The target is an anti-sigma factor antagonist from Micromonosporaceae, possibly a single domain of that protein.

Target sequence: MTLTTAVREWQLEVTATARPEGIRLRGEADIFTLPTLEIALEMLVGRANDATVDLRELTFIDVIGLRALARAAIHLRSRGRCLRLSGASRQIRRVLGLLGWAELFEFPC

The starting design is a 93-residue minibinder: SNRMKFYPAGDDDVARSFIRALLIYYGIADDSVDRSNPRFQALDDIFFDAADNPGVFTATADQYGFDVSPIERDGEAGFDIIVRDLEEEAANN

In silico complex, binder last:
């Protein structure tokens, strides 16, 4: 009835972080996990602080996931805040550049 | 159905912010609802008391279309949330 155990490997785990304030993403960010990602990002936007999304444990992200991040960055920017992407791989930074979205984010260290 | 795992890192305000976002995303609450709303309060209380009352926790979350189970990873307490598609459940009768 419920797809509980069969889809665990396709899940996105979200862990809140405090220093810096934000979230850490673990797993895969795609159309199947988009609700999880969007809810987590809405939480960050609603708190209206500068926020960091830690991508070090993210094993996959597609354009749909990147667009969700970009929208959250735009929303935070409209409140005078920024979204930082920690641990963004060279490939992620390249794709964001090709899409014209890299300037929406800060890339610490 | 959608599945999510959320670990609030022991921060009650973070957990409540996530619950609010969840309720808004699935249309159970709107942007104007605040923490005094009884629907929000009921789910908020469930998320904090889940470890002590797992059977009540599951049944109460079920009335909103969520299967919620307490989980732990590396010493961090969290929630495993599965959102049921009520139309699919009706079709499976």
């Amino acid at each position: 009835m419920t797809l509980t155990t069969a889809v665990r490997e396709w899940q996105l785990e979200v862990t809140a972080t405090a220093r810096p304030e934000g979230i850490r993403l673990r797993g895969e960010a795609d159309i199947f996990t988009l609700p999880t990602l969007e809810i987590a990002l809405e939480m960050l936007v609603g708190r209206a602080n500068d926020a960091t999304v830690d991508l070090r444990e993210l094993t996959f992200i597609d354009v749909i996931g990147l667009r969700a991040l970009a929208r959250a960055a735009i929303h935070l920017r409209s409140r005078g805040r920024c979204l930082r992407l920690s641990g963004a791989s060279r490939q992620i930074r390249r794709v964001l550049g090709l899409l014209g979205w890299a300037e929406l984010f800060e890339f610490p260290c | 159905s959608n599945r999510m795992k959320f670990y609030p890192a022991g921060d009650d305000d973070v957990a409540r912010s996530f619950i609010r976002a969840l309720l808004i995303y699935y249309g159970i609450a709107d942007d104007s609802v605040d923490r005094s709303n009884p629907r929000f309060q009921a789910l908020d209380d469930i998320f904090f008391d889940a470890a002590d009352n797992p059977g009540v926790f599951t049944a109460t979350a079920d009335q909103y279309g969520f299967d919620v189970s307490p989980i732990e990873r590396d010493g961090e307490a969290g929630f495993d949330i599965i959102v049921r598609d009520l139309e699919e459940e009706a079709a499976n009768n």

The binder's first strand pairs with a target strand, with Lys5 and Tyr7 making backbone hydrogen bonds to the target's Val14 and Ala16. Its first helix lies against the target helix bearing Ile39, Met43 and Arg47, while its Arg73 reaches the target's Glu13 from the third strand.

All structures and effects on binding described here come from prediction, not laboratory tests. Each mutant is made from and compared with the reference, the best design up to that point.

## Asn2→His

The Asn2→His mutant is predicted to outperform the starting design and becomes the reference. Asn2, on the first strand, has no steady target contact. Histidine packs against the target's Thr33 and Pro35 and hydrogen-bonds to Thr36 and the Phe32 backbone. These gains seem to outweigh the loss of binder Arg3's backbone hydrogen bond to Thr36.

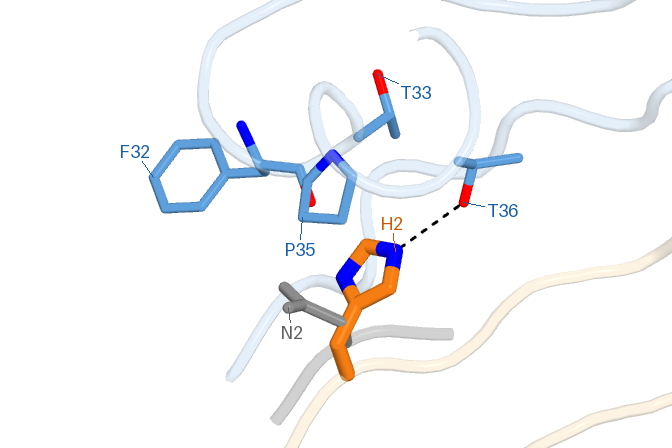
Asn2→His beside target Phe32, Thr33, Pro35 and Thr36, with the old side chain gray, the new one orange and target residues blue. Dashes in these pictures mark polar contacts in a single prediction; the discussion ignores those that don't recur across predictions.

## Arg73→Tyr

According to the prediction, Arg73→Tyr makes the binder far worse at holding the target. Arg73 forms a salt bridge with the target's Glu13 and rests against its Arg26 despite their like charges. The mutant cannot be placed reliably, perhaps because a neutral ring cannot replace that bridge.

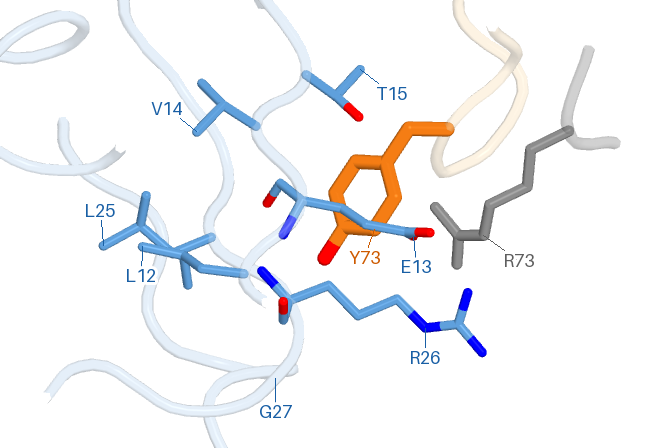
Arg73→Tyr overlaid on the reference pose, near target Glu13, Thr15 and Arg26.

## His2→Lys

His2→Lys is expected to weaken binding. Lysine still touches the target's Pro35 but loses the Thr33 contact and both hydrogen bonds. Histidine's compact polar ring apparently suits this spot better than a long, flexible chain.

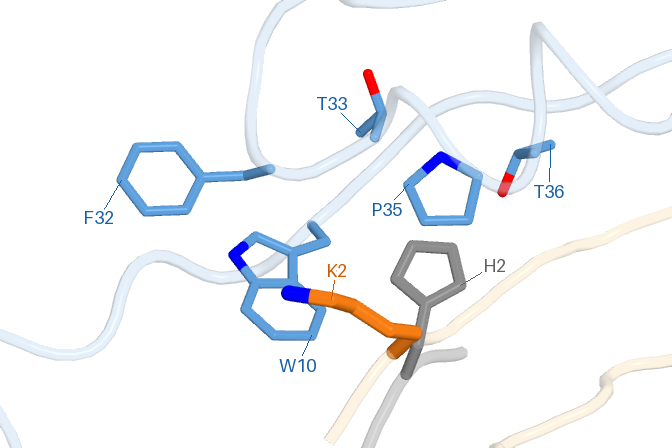
His2→Lys near target Phe32, Thr33, Pro35 and Thr36.

## Tyr25→His, Asn37→Asp, Asp44→Glu

Carrying Tyr25→His, Asn37→Asp and Asp44→Glu, the binder is predicted to bind better, and all three edits enter the reference. On the first helix, His25 keeps tyrosine's packing against the target's Glu38 and Ile39 but gives up the Pro35 contact and the hydrogen bond to Glu38. Binder positions 37, in a loop, and 44, on the second helix, make no steady contact before or after. The contacts do not explain the gain, and no single edit can be credited.

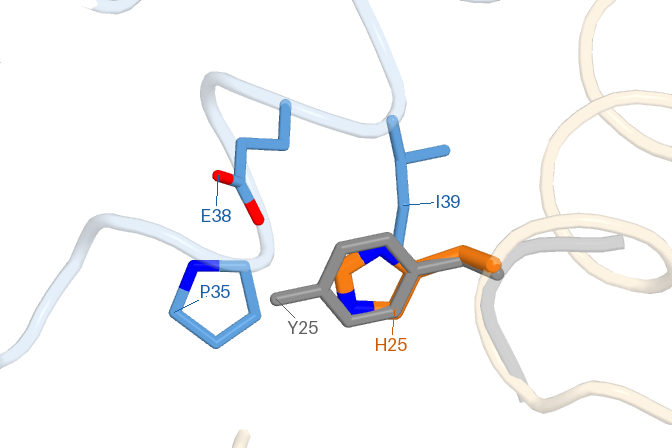
Tyr25→His beside target Pro35, Glu38 and Ile39.

## Lys5→Leu

Lys5→Leu pushes predicted binding sharply downward. Lys5 pairs through its backbone with the target's Val14, while its side chain lies along Glu13 and forms a salt bridge. The mutant yields no dependable complex. Leucine could still make the backbone bond, so the missing charge is a likely cause.

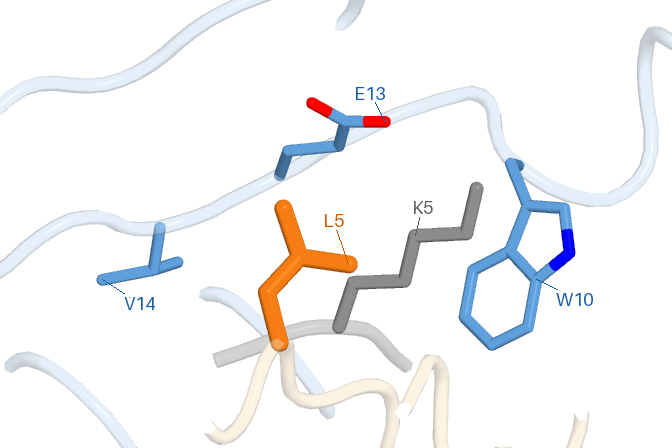
Lys5→Leu overlaid on the reference pose, near target Trp10, Glu13 and Val14.

## Arg3→Lys

Introducing Arg3→Lys greatly lowers the binder's predicted affinity. In the reference, this first-strand arginine forms a salt bridge with the target's Glu9. Lysine keeps the charge, yet the binding arrangement becomes uncertain, suggesting that arginine's reach or broad guanidinium group matters.

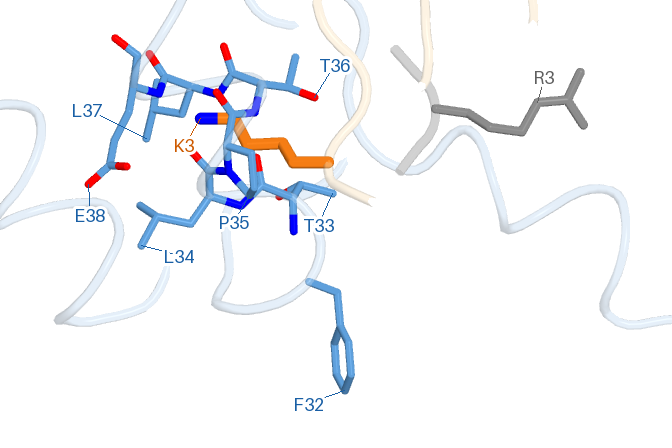
Arg3→Lys overlaid on the reference pose, with target residues Phe32 through Glu38.

## Ser17→Thr

The Ser17→Thr mutant underperforms the reference in predicted binding. Both residues, on the first helix, touch the target's Met43 and Arg47 and hydrogen-bond to Arg47, so the contacts leave the drop unexplained. Threonine's branched side chain may fit the helix less comfortably.

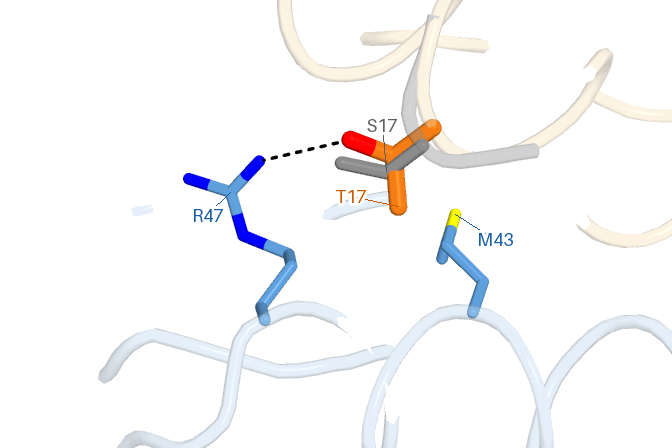
Ser17→Thr beside target Met43 and Arg47.

## Glu76→Asp

According to the prediction, Glu76→Asp leaves the binder about as good at holding the target. Glu76, on the fourth strand, has no steady contact, and aspartate only grazes the target's Thr15. Binder Ala9 also loses its contact with the target's Ala16, at little apparent cost. The reference keeps Glu76.

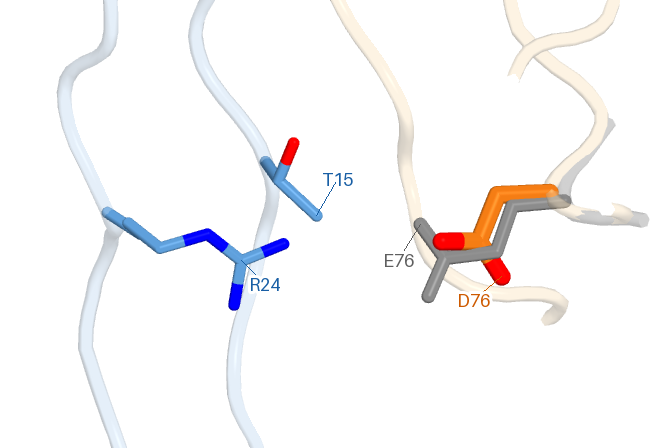
Glu76→Asp near target Thr15 and Arg24.

## Arg73→Lys

Arg73→Lys is expected to leave binding roughly as is, and the reference stays. Lysine preserves the salt bridge to the target's Glu13. It stops packing on the target's Arg26, though it remains nearby, and no longer approaches Arg24. Together with the tyrosine mutant, this suggests that positive charge matters more here than arginine's shape.

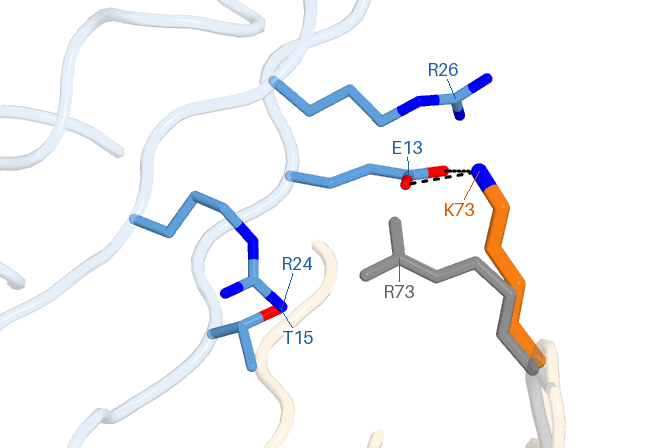
Arg73→Lys among target Glu13, Thr15, Arg24 and Arg26.

## Tyr7→Arg

Carrying Tyr7→Arg, the binder is predicted to bind worse than the reference. Arginine retains the backbone bonds to the target's Val14 and Ala16 and the packing on Thr15, and even adds packing and a salt bridge with Glu13. The contacts alone do not account for the decline. Possibly a third positive charge adds little where binder Lys5 and Arg73 already engage Glu13, while the ring is missed.

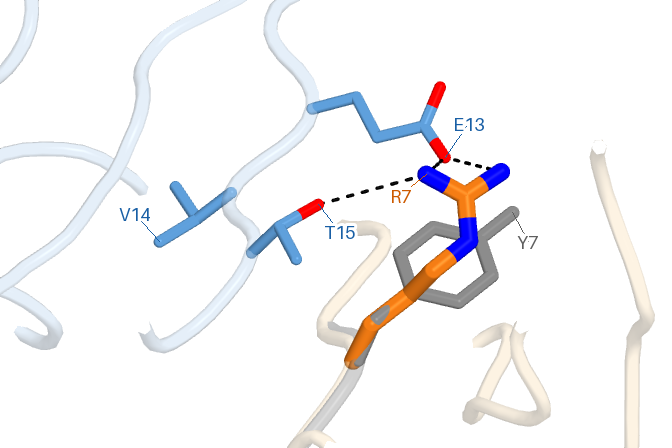
Tyr7→Arg beside target Glu13, Val14 and Thr15.

## Met4→Trp

Met4→Trp sends modelled binding steeply downward. From the first strand, methionine fits against Thr36 and Ile39 of the target helix. With tryptophan, no trustworthy pose emerges, plausibly because the rigid double ring is too large for that space.

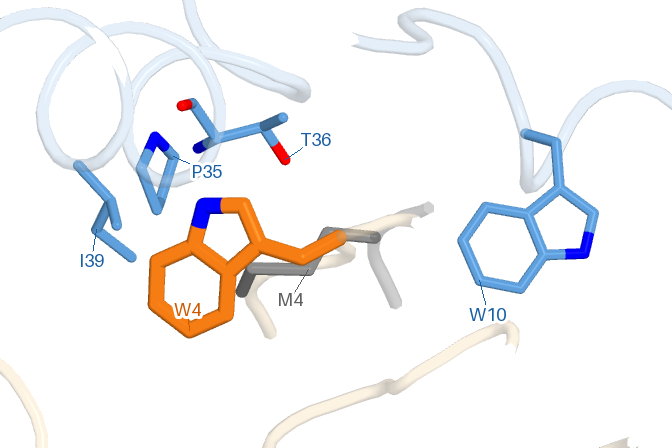
Met4→Trp overlaid on the reference pose, near target Trp10, Pro35, Thr36 and Ile39.

## Ala21→Leu, Ile24→Asp, Asp80→Gln

Introducing Ala21→Leu, Ile24→Asp and Asp80→Gln greatly lowers predicted affinity, leaving the binder's placement unresolved. Ala21 nestles among the target's Ile39, Glu42 and Met43, whereas Ile24, on the same helix, and Asp80, on the fourth strand, have no steady contact. Leucine might crowd the helices, or Asp24 might repel the target's Glu42, but these effects cannot be separated.

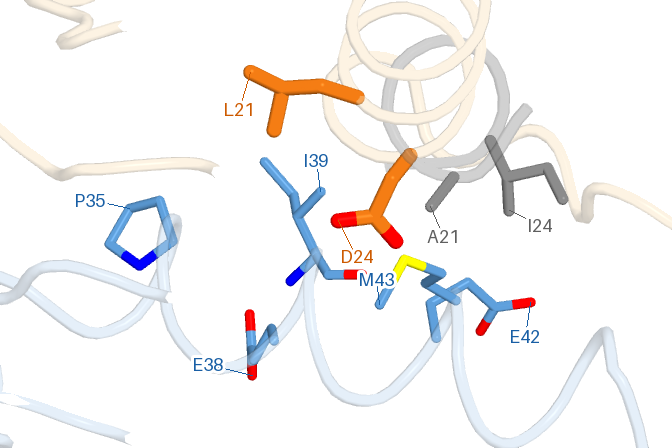
Ala21→Leu and Ile24→Asp overlaid on the reference pose, near target Glu38, Ile39, Glu42 and Met43.

## Ser17→Leu, Phe18→Tyr, Ile81→Val

The mutant with Ser17→Leu, Phe18→Tyr and Ile81→Val is predicted to underperform the reference by a wide margin. Leu17 still touches the target's Arg47 but cannot hydrogen-bond to it, and Tyr18 retains phenylalanine's contact with Ile39. Both lose Met43, which may explain the fall, though neither edit is isolated. Position 81, on the fourth strand, stays off the interface.

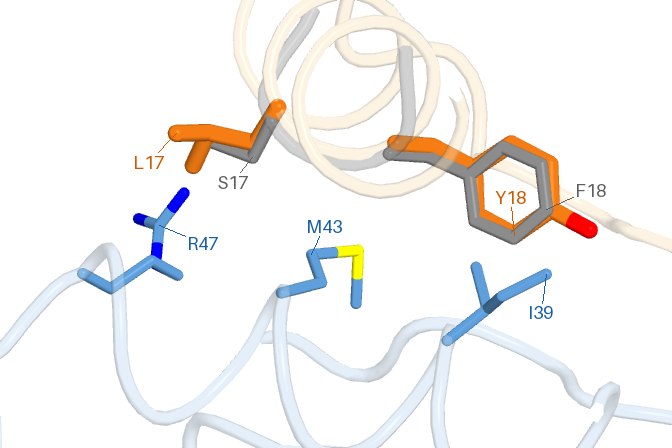
Ser17→Leu and Phe18→Tyr near target Ile39, Met43 and Arg47.

## Ala21→Gly

According to the prediction, Ala21→Gly makes the binder worse at holding the target. Glycine only brushes the target's Ile39 and Glu42 and misses Met43, and binder Tyr26 loses its contact with Ile39. Alanine's methyl group probably fills a small hollow, and glycine may also loosen the helix.

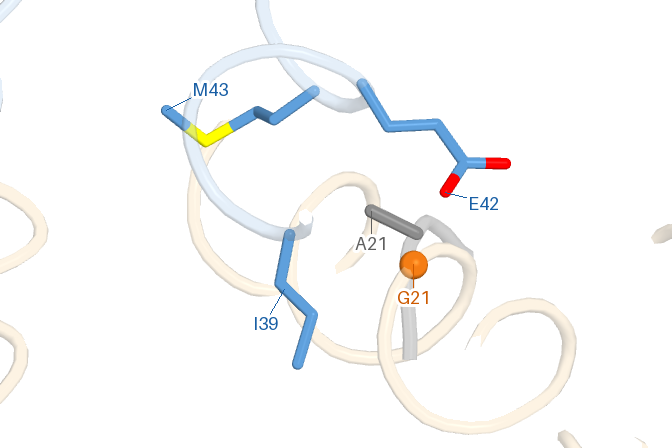
Ala21→Gly beside target Ile39, Glu42 and Met43.

## Tyr7→Met

Tyr7→Met is expected to weaken binding severely. Tyrosine covers the target's Thr15 along the paired strands, and the methionine mutant has no convincing docked position. Since arginine also falls short, a flat aromatic ring may support this pairing better than a flexible chain.

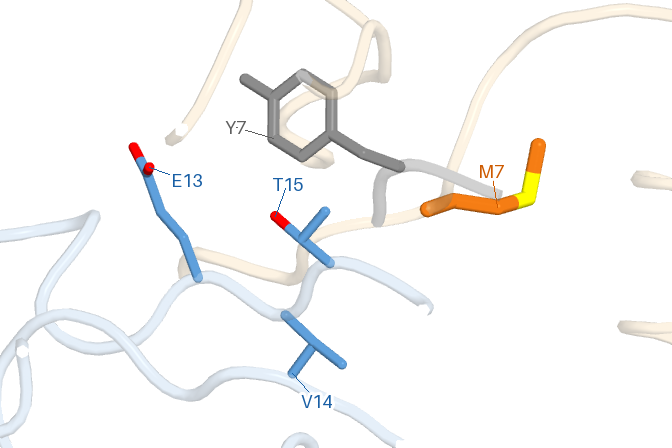
Tyr7→Met overlaid on the reference pose, near target Glu13, Val14 and Thr15.

## Leu22→Asn

Carrying Leu22→Asn, the binder is predicted to bind far worse. Leucine on the first helix presses against the target's Ile39, and the mutant's position on the target is uncertain. A polar amide is probably a poor partner for this hydrophobic patch.

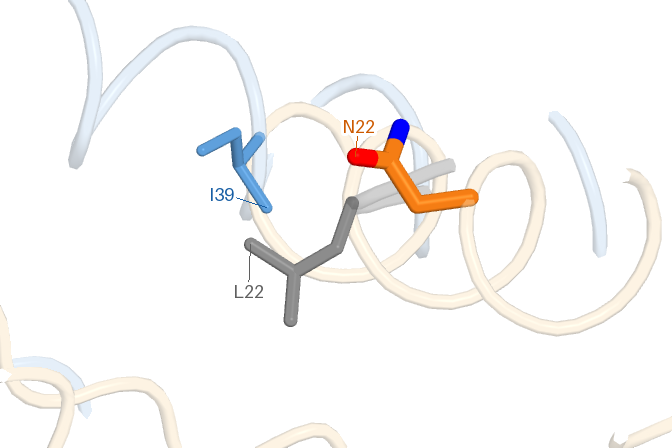
Leu22→Asn overlaid on the reference pose, beside target Ile39.

## Ala15→Leu

Ala15→Leu pushes predicted binding sharply upward, and the mutant becomes the reference. Neither residue makes steady contact with the target, so the interface offers no direct explanation. Leucine may improve the binder's internal packing and steady the first helix.

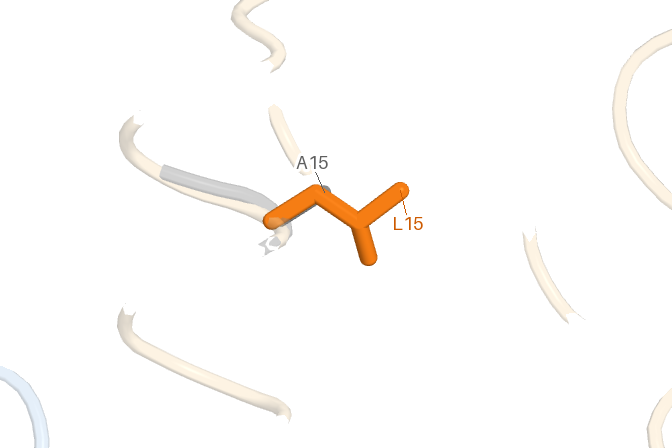
Ala15→Leu, with no target residue close enough to be drawn.

## The resulting design

The best design overall carries Asn2→His, Ala15→Leu, Tyr25→His, Asn37→Asp and Asp44→Glu. It is predicted to bind far better than the starting design, with a confidently modelled interface.

Final sequence: SHRMKFYPAGDDDVLRSFIRALLIHYGIADDSVDRSDPRFQALEDIFFDAADNPGVFTATADQYGFDVSPIERDGEAGFDIIVRDLEEEAANN

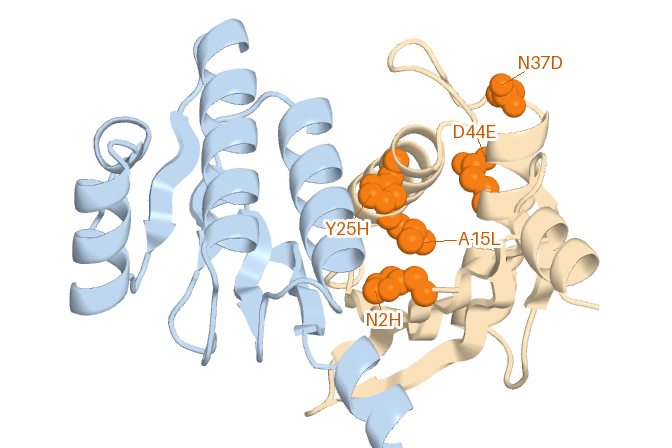
The whole final complex, with the target pale blue, the binder pale orange and side chains that differ from the start as orange spheres.

## What the target wants

The predictions favor a strand paired with the target's Val14 and Ala16. Along that binder strand, they prefer histidine at 2, near the target's Pro35 and Thr36, flexible methionine at 4 and tyrosine at 7. Binder positions 5 and 73 appear to need positive charge for the target's Glu13, with lysine or arginine serving at 73. Position 3 favors arginine over lysine, although in the final model it packs on the target's Trp10 instead of bridging to Glu9.

Against the target's Ile39 and Met43, the predictions favor a snug, mostly hydrophobic helix face of Phe18, Ala21 and Leu22, with small Ser17 bonding to the target's Arg47. Leucine at binder position 15 is favored despite lying outside the interface, and His25, Asp37 and Glu44 are supported only as a group.

The predictions argue against uncharged replacements at binder positions 5 and 73, a bulky ring at 4, flexible chains at 2 and 7, larger residues at 17, glycine at 21 and a polar side chain at 22.